# Redesigning a nanobody against a Gluconobacter PARP-type domain

The target is a PARP-type domain-containing protein from Gluconobacter.

Target sequence: MGFYSEKLVTPRKRHLCDACLKFINPVETYLRAAGVSDGDFWSGAYHPDCREWEVKANREEHGYFSDDWTPLHELVTECDEVLNNAPKSVRDRFKPAGDPA

Starting nanobody: QVQLVESGGGVVQAGGSLRLSCAASGSKWRPYAAAWYRQAPGNVRRLVAAIAVATGEANYEDSVRGRFTISRDNAENTVSLQMNSLKPEDTAIYYCNVGTVDSRTGPRRQSWGQGTQVTVSS

Computed backbone of the complex, before any changes:
Amino acid sequence: MGFYSEKLVTPRKRHLCDACLKFINPVETYLRAAGVSDGDFWSGAYHPDCREWEVKANREEHGYFSDDWTPLHELVTECDEVLNNAPKSVRDRFKPAGDPA
Amino acid sequence: QVQLVESGGGVVQAGGSLRLSCAASGSKWRPYAAAWYRQAPGNVRRLVAAIAVATGEANYEDSVRGRFTISRDNAENTVSLQMNSLKPEDTAIYYCNVGTVDSRTGPRRQSWGQGTQVTVSS
Repeated sequence: MGFYSEKLVTPRKRHLCDACLKFINPVETYLRAAGVSDGDFWSGAYHPDCREWEVKANREEHGYFSDDWTPLHELVTECDEVLNNAPKSVRDRFKPAGDPA
Repeated sequence: QVQLVESGGGVVQAGGSLRLSCAASGSKWRPYAAAWYRQAPGNVRRLVAAIAVATGEANYEDSVRGRFTISRDNAENTVSLQMNSLKPEDTAIYYCNVGTVDSRTGPRRQSWGQGTQVTVSS
């Protein structure tokens, strides 16, 4: 049994998204998630769409009853379908700079 | 718990170079990302550069892109920041941090270290 919370925040400074490892710019609303699991505190900052996809991808890759967790930026290197099936906004964050929109 | 030790700061003239290092030890969690931040006098700590551990992909604040290079050495469990073409505006205390992940929880932030001072004189 643990604790979990999340909230949307509009930041005053740039943050790093823990799912895609791209910057969250100051005017962007981001998701702050935190919890306690087995006595260990954790916290992260996320683009909301990146976090939603990260949760879904982990369930598909690890199964419904698994406790395993792999950050999204690692999942996309391990399985092409994770990136290919992601929403466009999420996919675009993994494109090299200079690609056409 | 991860212990972070920043080093490599100093006083350098404008146009010069410094290489910062951050050693991480003692983690029961695996790192997935590392980052450098800096705090100039009277300002909040701000993100400068970040690197993904799995891919080596790096991201930079606009004011340092092209001049700073973040890199990692997984064998030594260190991350470095090569700073070239230094300007007085780069004067700050530089801090590193790592994101770690437990297989069952999520990212875990480490406590800030003391940092390393970089002073760029003209």

Nothing here is measured: every structure and every effect on binding is a computed prediction.

## The CDR2 surface and the CDR3 loop

Q: What's the verdict on A52L with S103W? Numbered sequentially, binder Ala52 in CDR2 grazes target Leu21, and Ser103 in CDR3 shares a backbone hydrogen bond with target Trp69.

A: Very unfavourable, with much weaker predicted binding than the parent, meaning the best design so far. The candidate has no reliable pose. Both replacements add bulk, so crowding is plausible.

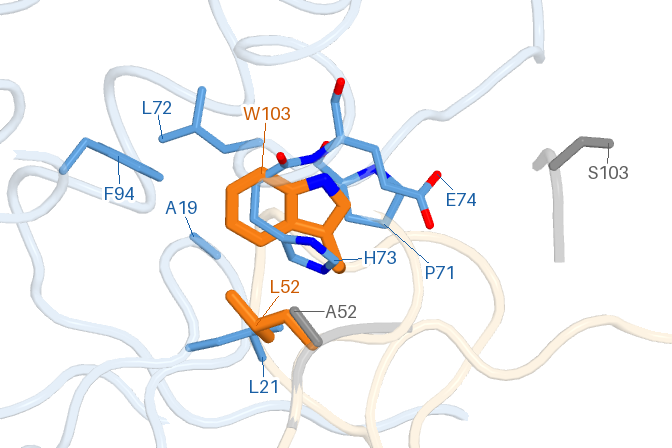
S103W and A52L on the parent's pose near target Leu21, Pro71 and His73, with old side chains gray, new ones orange and target residues blue. Dashes in these pictures mark polar contacts in a single prediction; the description keeps to bonds found in a majority of the models.

Q: Would A50S, R104T and T105S tighten or loosen the grip? Binder Ala50 rests on target Leu16, Arg104 salt-bridges to target Asp38 and touches Asp67, and Thr105 lies against target Ser37 and Trp42.

A: Loosen it, by prediction. The pose becomes uncertain. Losing a positive charge beside two aspartates may hurt, as may trimming threonine's methyl group.

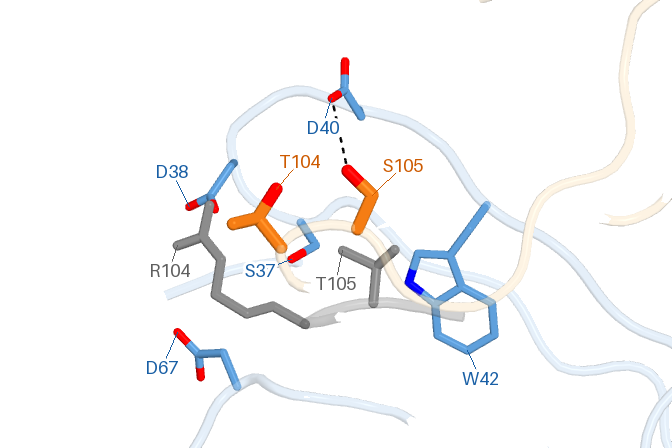
R104T and T105S near target Ser37, Asp38, Trp42 and Asp67.

Q: Is a candidate with A33M, A54S and G106R better, worse or the same? Binder Ala33 sits against target Leu21, while Ala54 and Gly106 just brush target Glu74 and Trp42, respectively.

A: Worse in the model, with no dependable placement. The long methionine and arginine may not fit where such small residues sit.

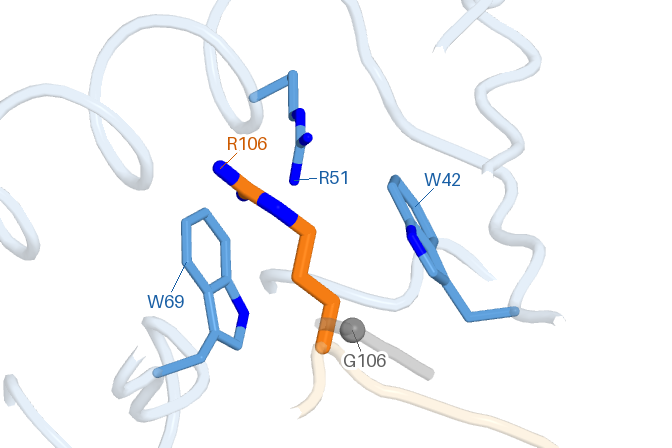
G106R near target Trp42, Arg51 and Trp69.

Q: Would A52M alone be preferred over the parent, whose Ala52 lightly touches target Leu21?

A: No, the parent is predicted to bind far better. This lone replacement leaves the pose unresolved, suggesting that the light contact conceals little spare room.

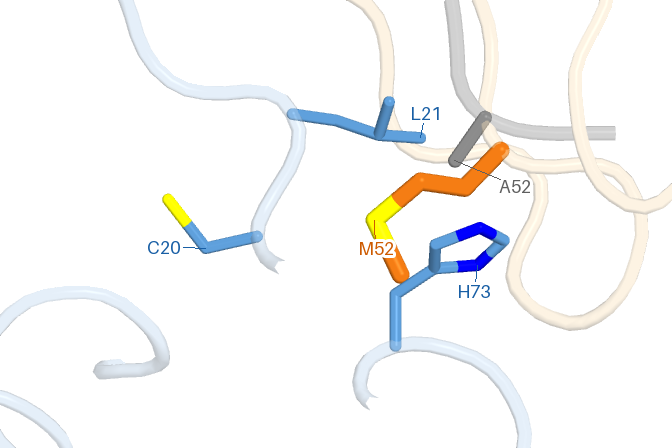
A52M near target Cys20, Leu21 and His73.

Q: What's the verdict on T55F, N59V and S103M? Binder Thr55 skims target Thr77, Asn59 hydrogen-bonds to target Leu21's backbone and leans on Phe23, and Ser103 pairs with target Trp69's backbone.

A: Strongly unfavourable for predicted binding, and no clear pose emerges. Valine has no side-chain amide for hydrogen bonding, though the two bulkier replacements could matter as much.

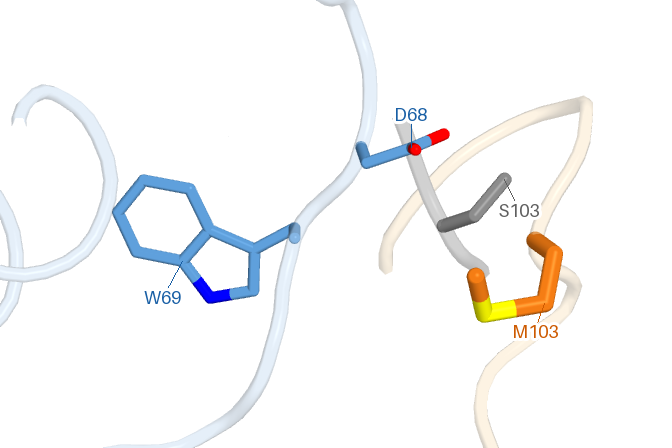
S103M on the parent's pose near target Asp68 and Trp69.

## CDR1 and CDR3 along the acidic patches

Q: Would R30Y, S103N and G106I tighten or loosen the grip? Binder Arg30 in CDR1 salt-bridges to target Glu74, while Ser103 and Gly106 meet target Trp69 and Trp42, respectively.

A: Loosen it greatly, the model says, without settling on a pose. Tyrosine cannot supply arginine's charge, and branched isoleucine may restrict the loop.

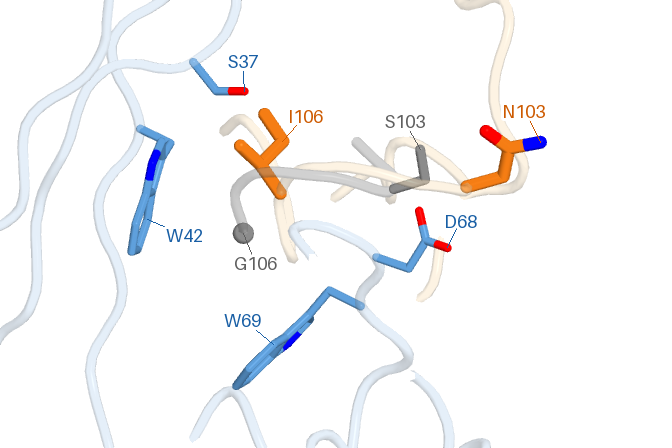
S103N and G106I near target Ser37, Trp42, Asp68 and Trp69.

Q: Is Y32M better, worse or the same? Binder Tyr32 hydrogen-bonds to target Asp18 and nestles against it and Leu21, Pro71 and His73.

A: Far worse for computed binding, with no trustworthy pose. Methionine may be a poor match for a partly polar site because it lacks a good hydrogen-bonding group.

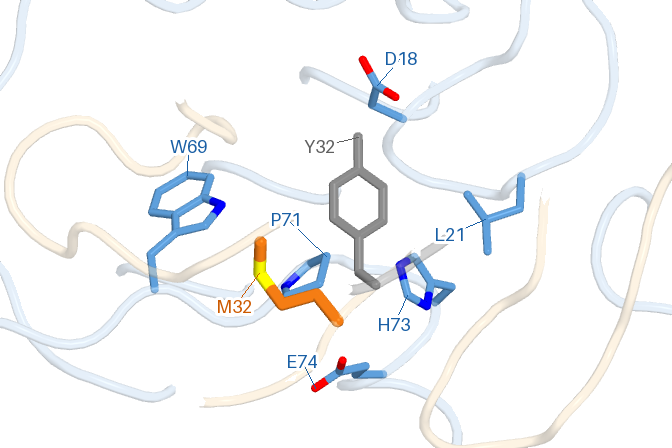
Y32M near target Asp18, Leu21, Pro71 and His73.

Q: Would S103T, R108Y and R109Q be preferred over the parent? Binder Ser103 pairs with target Trp69's backbone, Arg108 salt-bridges to target Asp40, and Arg109 grazes target Ser43.

A: No, the parent is expected to bind much better. The candidate cannot be placed with confidence. Stripping positive charge from a loop facing acidic residues is one likely cause.

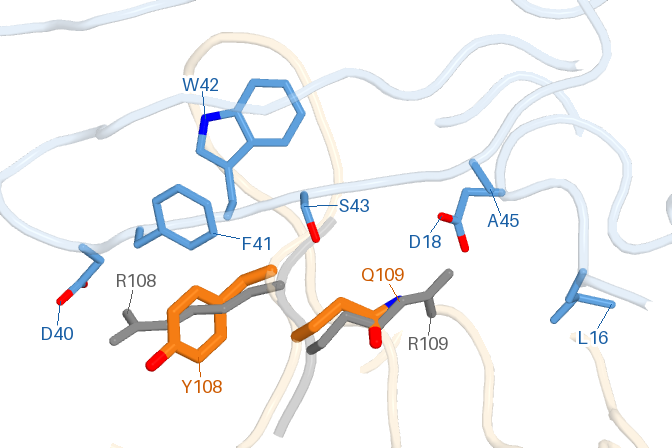
R108Y and R109Q near target Asp18, Asp40, Trp42 and Ser43.

Q: What's the verdict on G99R, D102N and P107G in CDR3? Binder Gly99 has no steady contact, and Asp102 sits near the like-charged target Asp40. Pro107 rests on target Asp18, Trp42 and Tyr46 and pairs with Ser43's backbone.

A: Very favourable: predicted binding improves greatly, and this becomes the parent. Arg99 salt-bridges to target Asp18, lies against Leu16 and hydrogen-bonds to its backbone. Asn102 touches target Ser37 and hydrogen-bonds to Asp38, while Gly107 keeps only faint contacts.

Elsewhere, binder Trp29 reaches target Trp42, binder Ser103 meets target Asp68, and binder Thr105 trades its Trp42 contact for a hydrogen bond to target Ser37. Better charge matching and a more flexible loop probably help, but the credit cannot be divided.

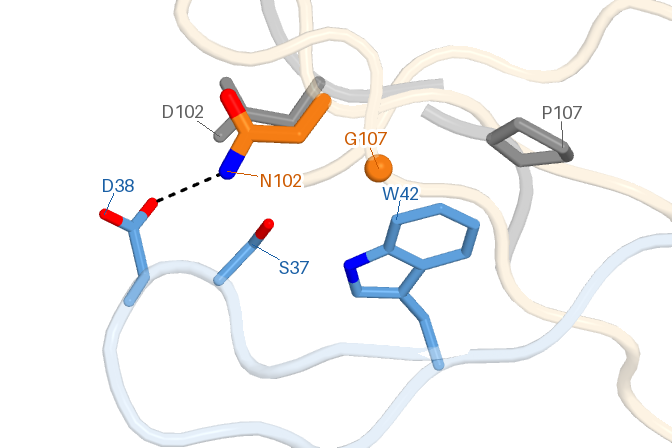
P107G and D102N near target Ser37, Asp38 and Trp42, with the old binder laid onto the new pose.

Q: Would Y32Q with A52F tighten or loosen the grip? Binder Tyr32 still contacts target Asp18, Leu21, Pro71 and His73, and Ala52 brushes target Leu21 and His73.

A: Loosen it sharply, by prediction, leaving the pose in doubt. Phenylalanine may crowd position 52, as methionine seems to, and glutamine's own effect is unknown.

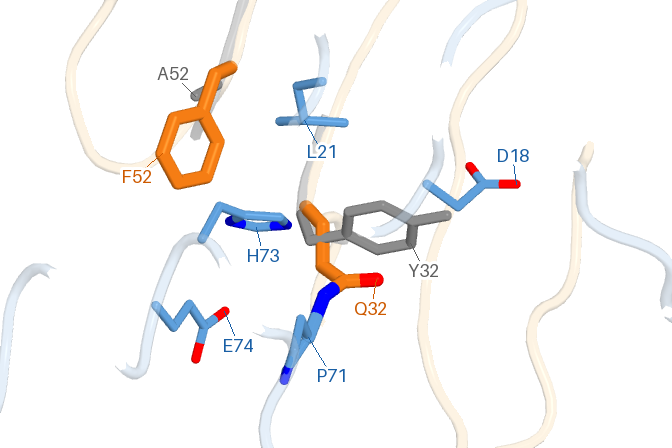
Y32Q and A52F near target Asp18, Leu21, Pro71 and His73.

Q: Are A52I, V101Y and G107L together better, worse or the same? Binder Ala52 skims target Leu21 and His73, Val101 rests on target Pro71, and Gly107 grazes target Ser37 and Trp42.

A: Much worse in the model, which finds no convincing arrangement. Every replacement is larger, so overfilling is a reasonable guess.

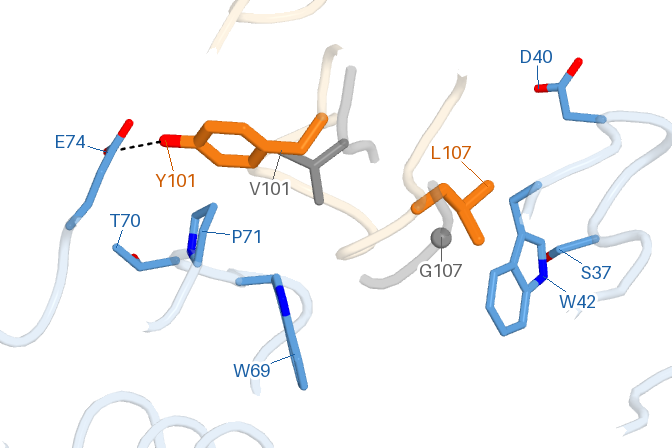
V101Y and G107L near target Ser37, Trp42, Trp69 and Pro71.

Q: Would K28R, R104M and G106Q be preferred over the parent? Binder Lys28 and Arg104 salt-bridge to target Asp40 and Asp38, respectively, and Gly106 now brushes target Trp69.

A: No, the parent is predicted to bind better. Gln106 settles against Trp69, but Arg28 has no lasting contact and Met104 only skims target Asp67 and Asp68. Binder Trp29, Tyr32 and Ser103 also lose packing. The missing salt bridges probably outweigh the gain.

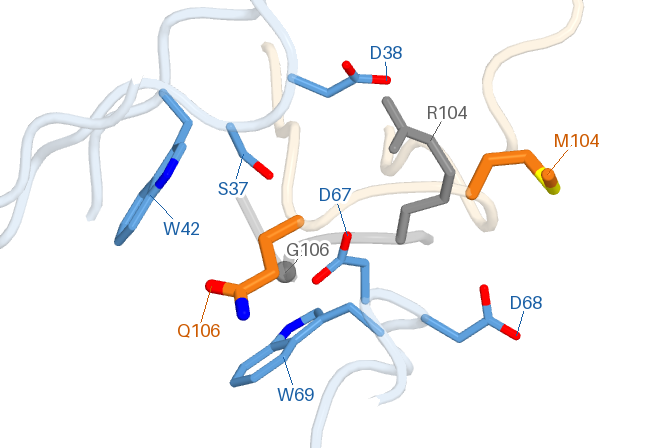
G106Q and R104M near target Asp38, Asp67, Asp68 and Trp69.

Q: What's the verdict on R30V with E57A? Binder Arg30 salt-bridges to target Glu74, and binder Glu57 to target Lys22.

A: Very unfavourable, with far weaker computed binding. Neither new residue keeps a steady contact. Short, uncharged side chains cannot replace these ion pairs, though which loss matters more is unclear.

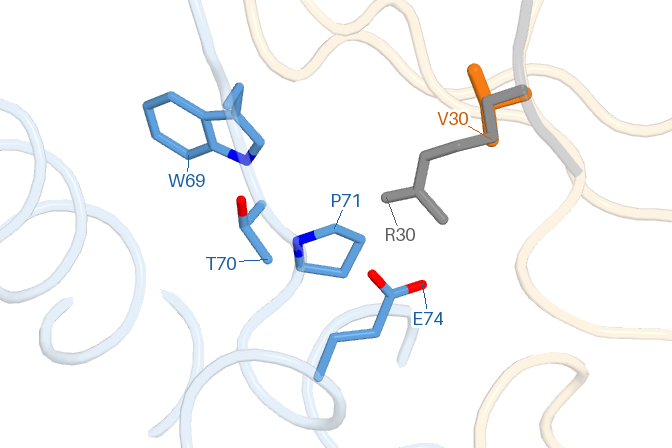
R30V near target Trp69, Pro71 and Glu74.

## Around target Asp18, His73 and Trp42

Q: Would R108K tighten or loosen the grip? Binder Arg108 now salt-bridges to target Glu54 near the like-charged Arg51, hydrogen-bonds to the backbones of Asp18 and Ser43, and lies against Asp18, Trp42 and Tyr46.

A: Neither, likely: predicted binding is about level, and the parent stays. Lysine loses packing on Asp18 and Trp42 but keeps the salt bridge and hydrogen bonds, which seem to matter more.

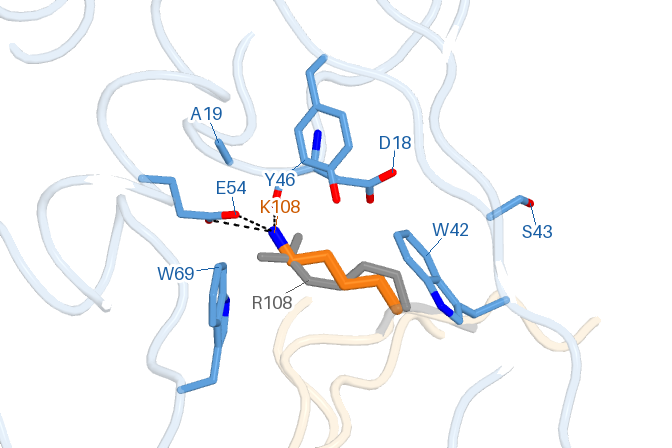
R108K near target Asp18, Ser43, Tyr46 and Glu54.

Q: Is N59Q with R99F better, worse or the same? Binder Asn59 bonds to target Leu21's backbone and touches Phe23, while Arg99 engages target Leu16 and Asp18.

A: Worse, by prediction. Gln59 lies against target Lys22 and Phe23, and Phe99 against Leu16, but their hydrogen bonds and salt bridge are gone. Binder Trp29, Ala54 and Ser103 lose contacts too. Packing apparently cannot substitute for those polar links.

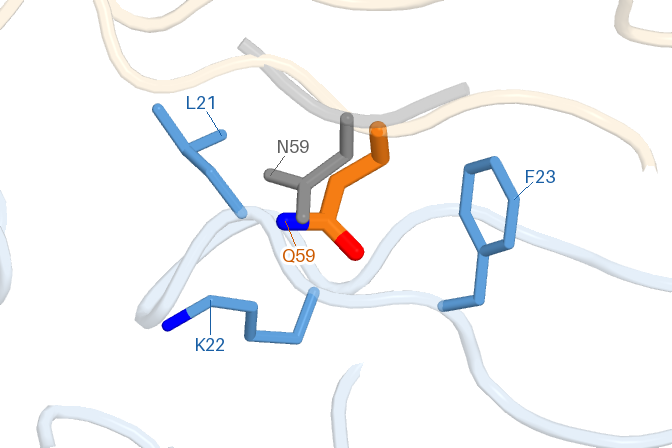
N59Q near target Leu21, Lys22 and Phe23.

Q: Would P31I with Y32N be preferred over the parent? Binder Pro31 has no steady contact, while Tyr32 bonds to target Asp18 and leans on Leu21, Pro71 and His73.

A: Yes, it is predicted to bind better and becomes the parent. Ile31 makes no steady contact either, and Asn32 only brushes tyrosine's former partners and target Glu74. Binder Arg109 gains packing on target Trp42, while binder Ser103 loses it on target Asp68. These contacts don't explain the gain, though removing proline might let CDR1 settle differently.

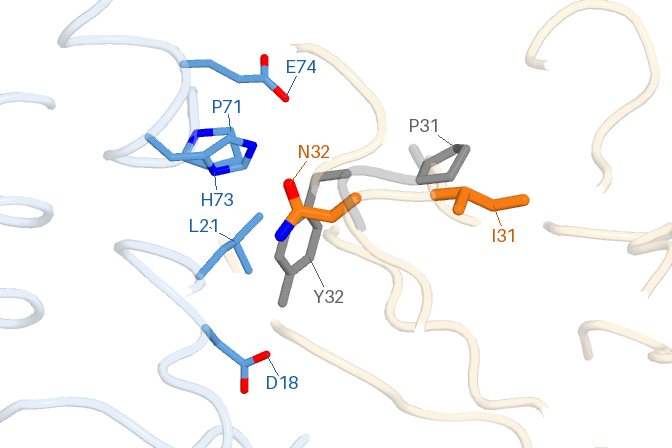
Y32N and P31I near target Asp18, Leu21, Pro71 and His73.

Q: What's the verdict on A52S, where binder Ala52 grazes target Leu21 and His73?

A: Favourable: modelled binding improves, and the replacement is carried forward. Ser52 rests against His73 and hydrogen-bonds to it. Binder Thr55 and Arg108 gain packing on target Thr77 and Pro71, respectively. A hydroxyl seems to fit where larger hydrophobic groups do not.

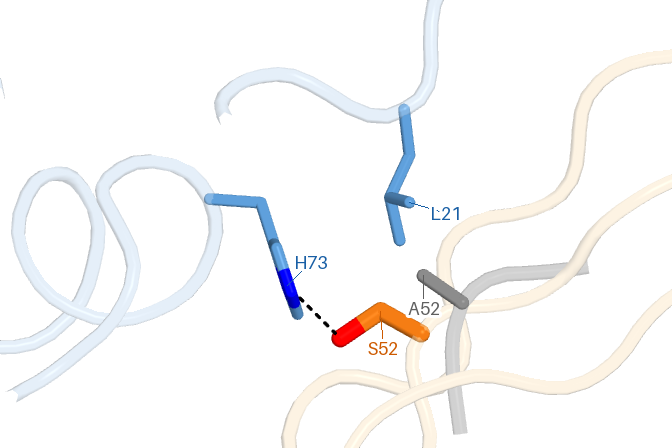
A52S near target Leu21 and His73.

Q: Would R99L tighten or loosen the grip? Binder Arg99 lies against target Leu16 and salt-bridges to Asp18.

A: Loosen it greatly, according to the prediction, and no firm pose remains. Leucine, like phenylalanine, offers Asp18 no charge, which suggests that the salt bridge is an anchor.

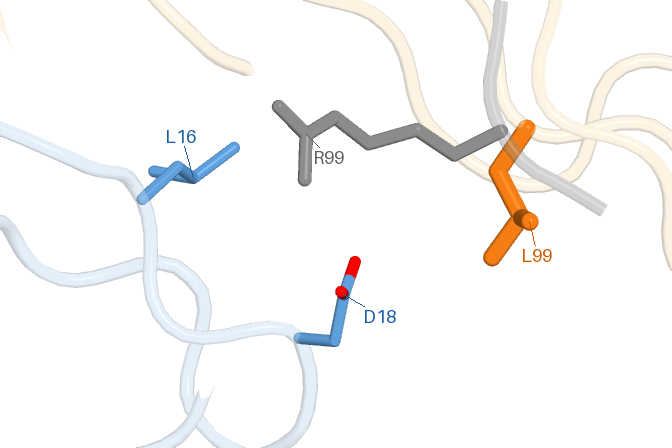
R99L on the parent's pose near target Leu16 and Asp18.

Q: Is R109K better, worse or the same? Binder Arg109 rests on target Asp40 and Trp42 and hydrogen-bonds to Phe41's backbone.

A: About the same in the model, so the parent stays. Lysine keeps the Trp42 contact and swaps the hydrogen bond for a salt bridge to Asp40, apparently an even trade.

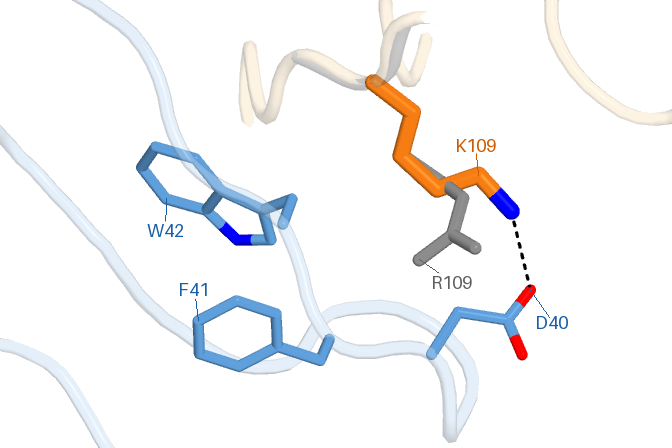
R109K near target Asp40, Phe41 and Trp42.

## What this target wants

The best design carries P31I, Y32N, A52S, G99R, D102N and P107G. It is predicted to bind far better than the starting nanobody, with a confidently modelled interface.

Final sequence: QVQLVESGGGVVQAGGSLRLSCAASGSKWRINAAAWYRQAPGNVRRLVAAISVATGEANYEDSVRGRFTISRDNAENTVSLQMNSLKPEDTAIYYCNVRTVNSRTGGRRQSWGQGTQVTVSS

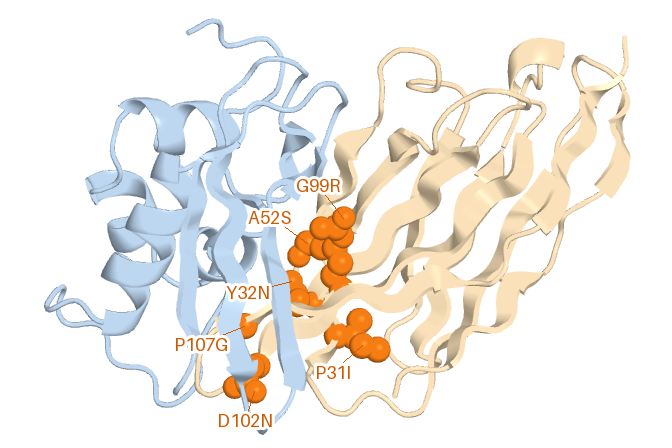
The final complex, with the target pale blue, the binder pale orange and side chains that differ from the start as orange spheres.

The predictions favor positive side chains facing the target's acids: binder Arg99 at Asp18, Lys28 at Asp40, Arg30 at Glu74, Arg104 at Asp38 and Arg108 at Glu54. Lysine serves about as well as arginine at binder position 108 or 109. Binder Glu57 supplies the opposite charge for target Lys22.

They also favor compact hydrogen-bonding residues: binder Ser52 and, in the final model, Asn32 at target His73, Asn59 at target Leu21's backbone, and neutral Asn102 at target Asp38. Binder Ser103 pairs with target Trp69's backbone. Hydrophobic support comes from binder Trp29 on target Trp42, Ala33 on Leu21, Leu47 and Ala50 on Leu16, and Val101 on Pro71.

The predictions argue against large hydrophobic residues at binder position 52, methionine at 32 and loss of the charge at 99. More tentatively, since those replacements come only in combinations, they discourage breaking the other salt bridges or enlarging binder Ser103, Gly106 and Gly107.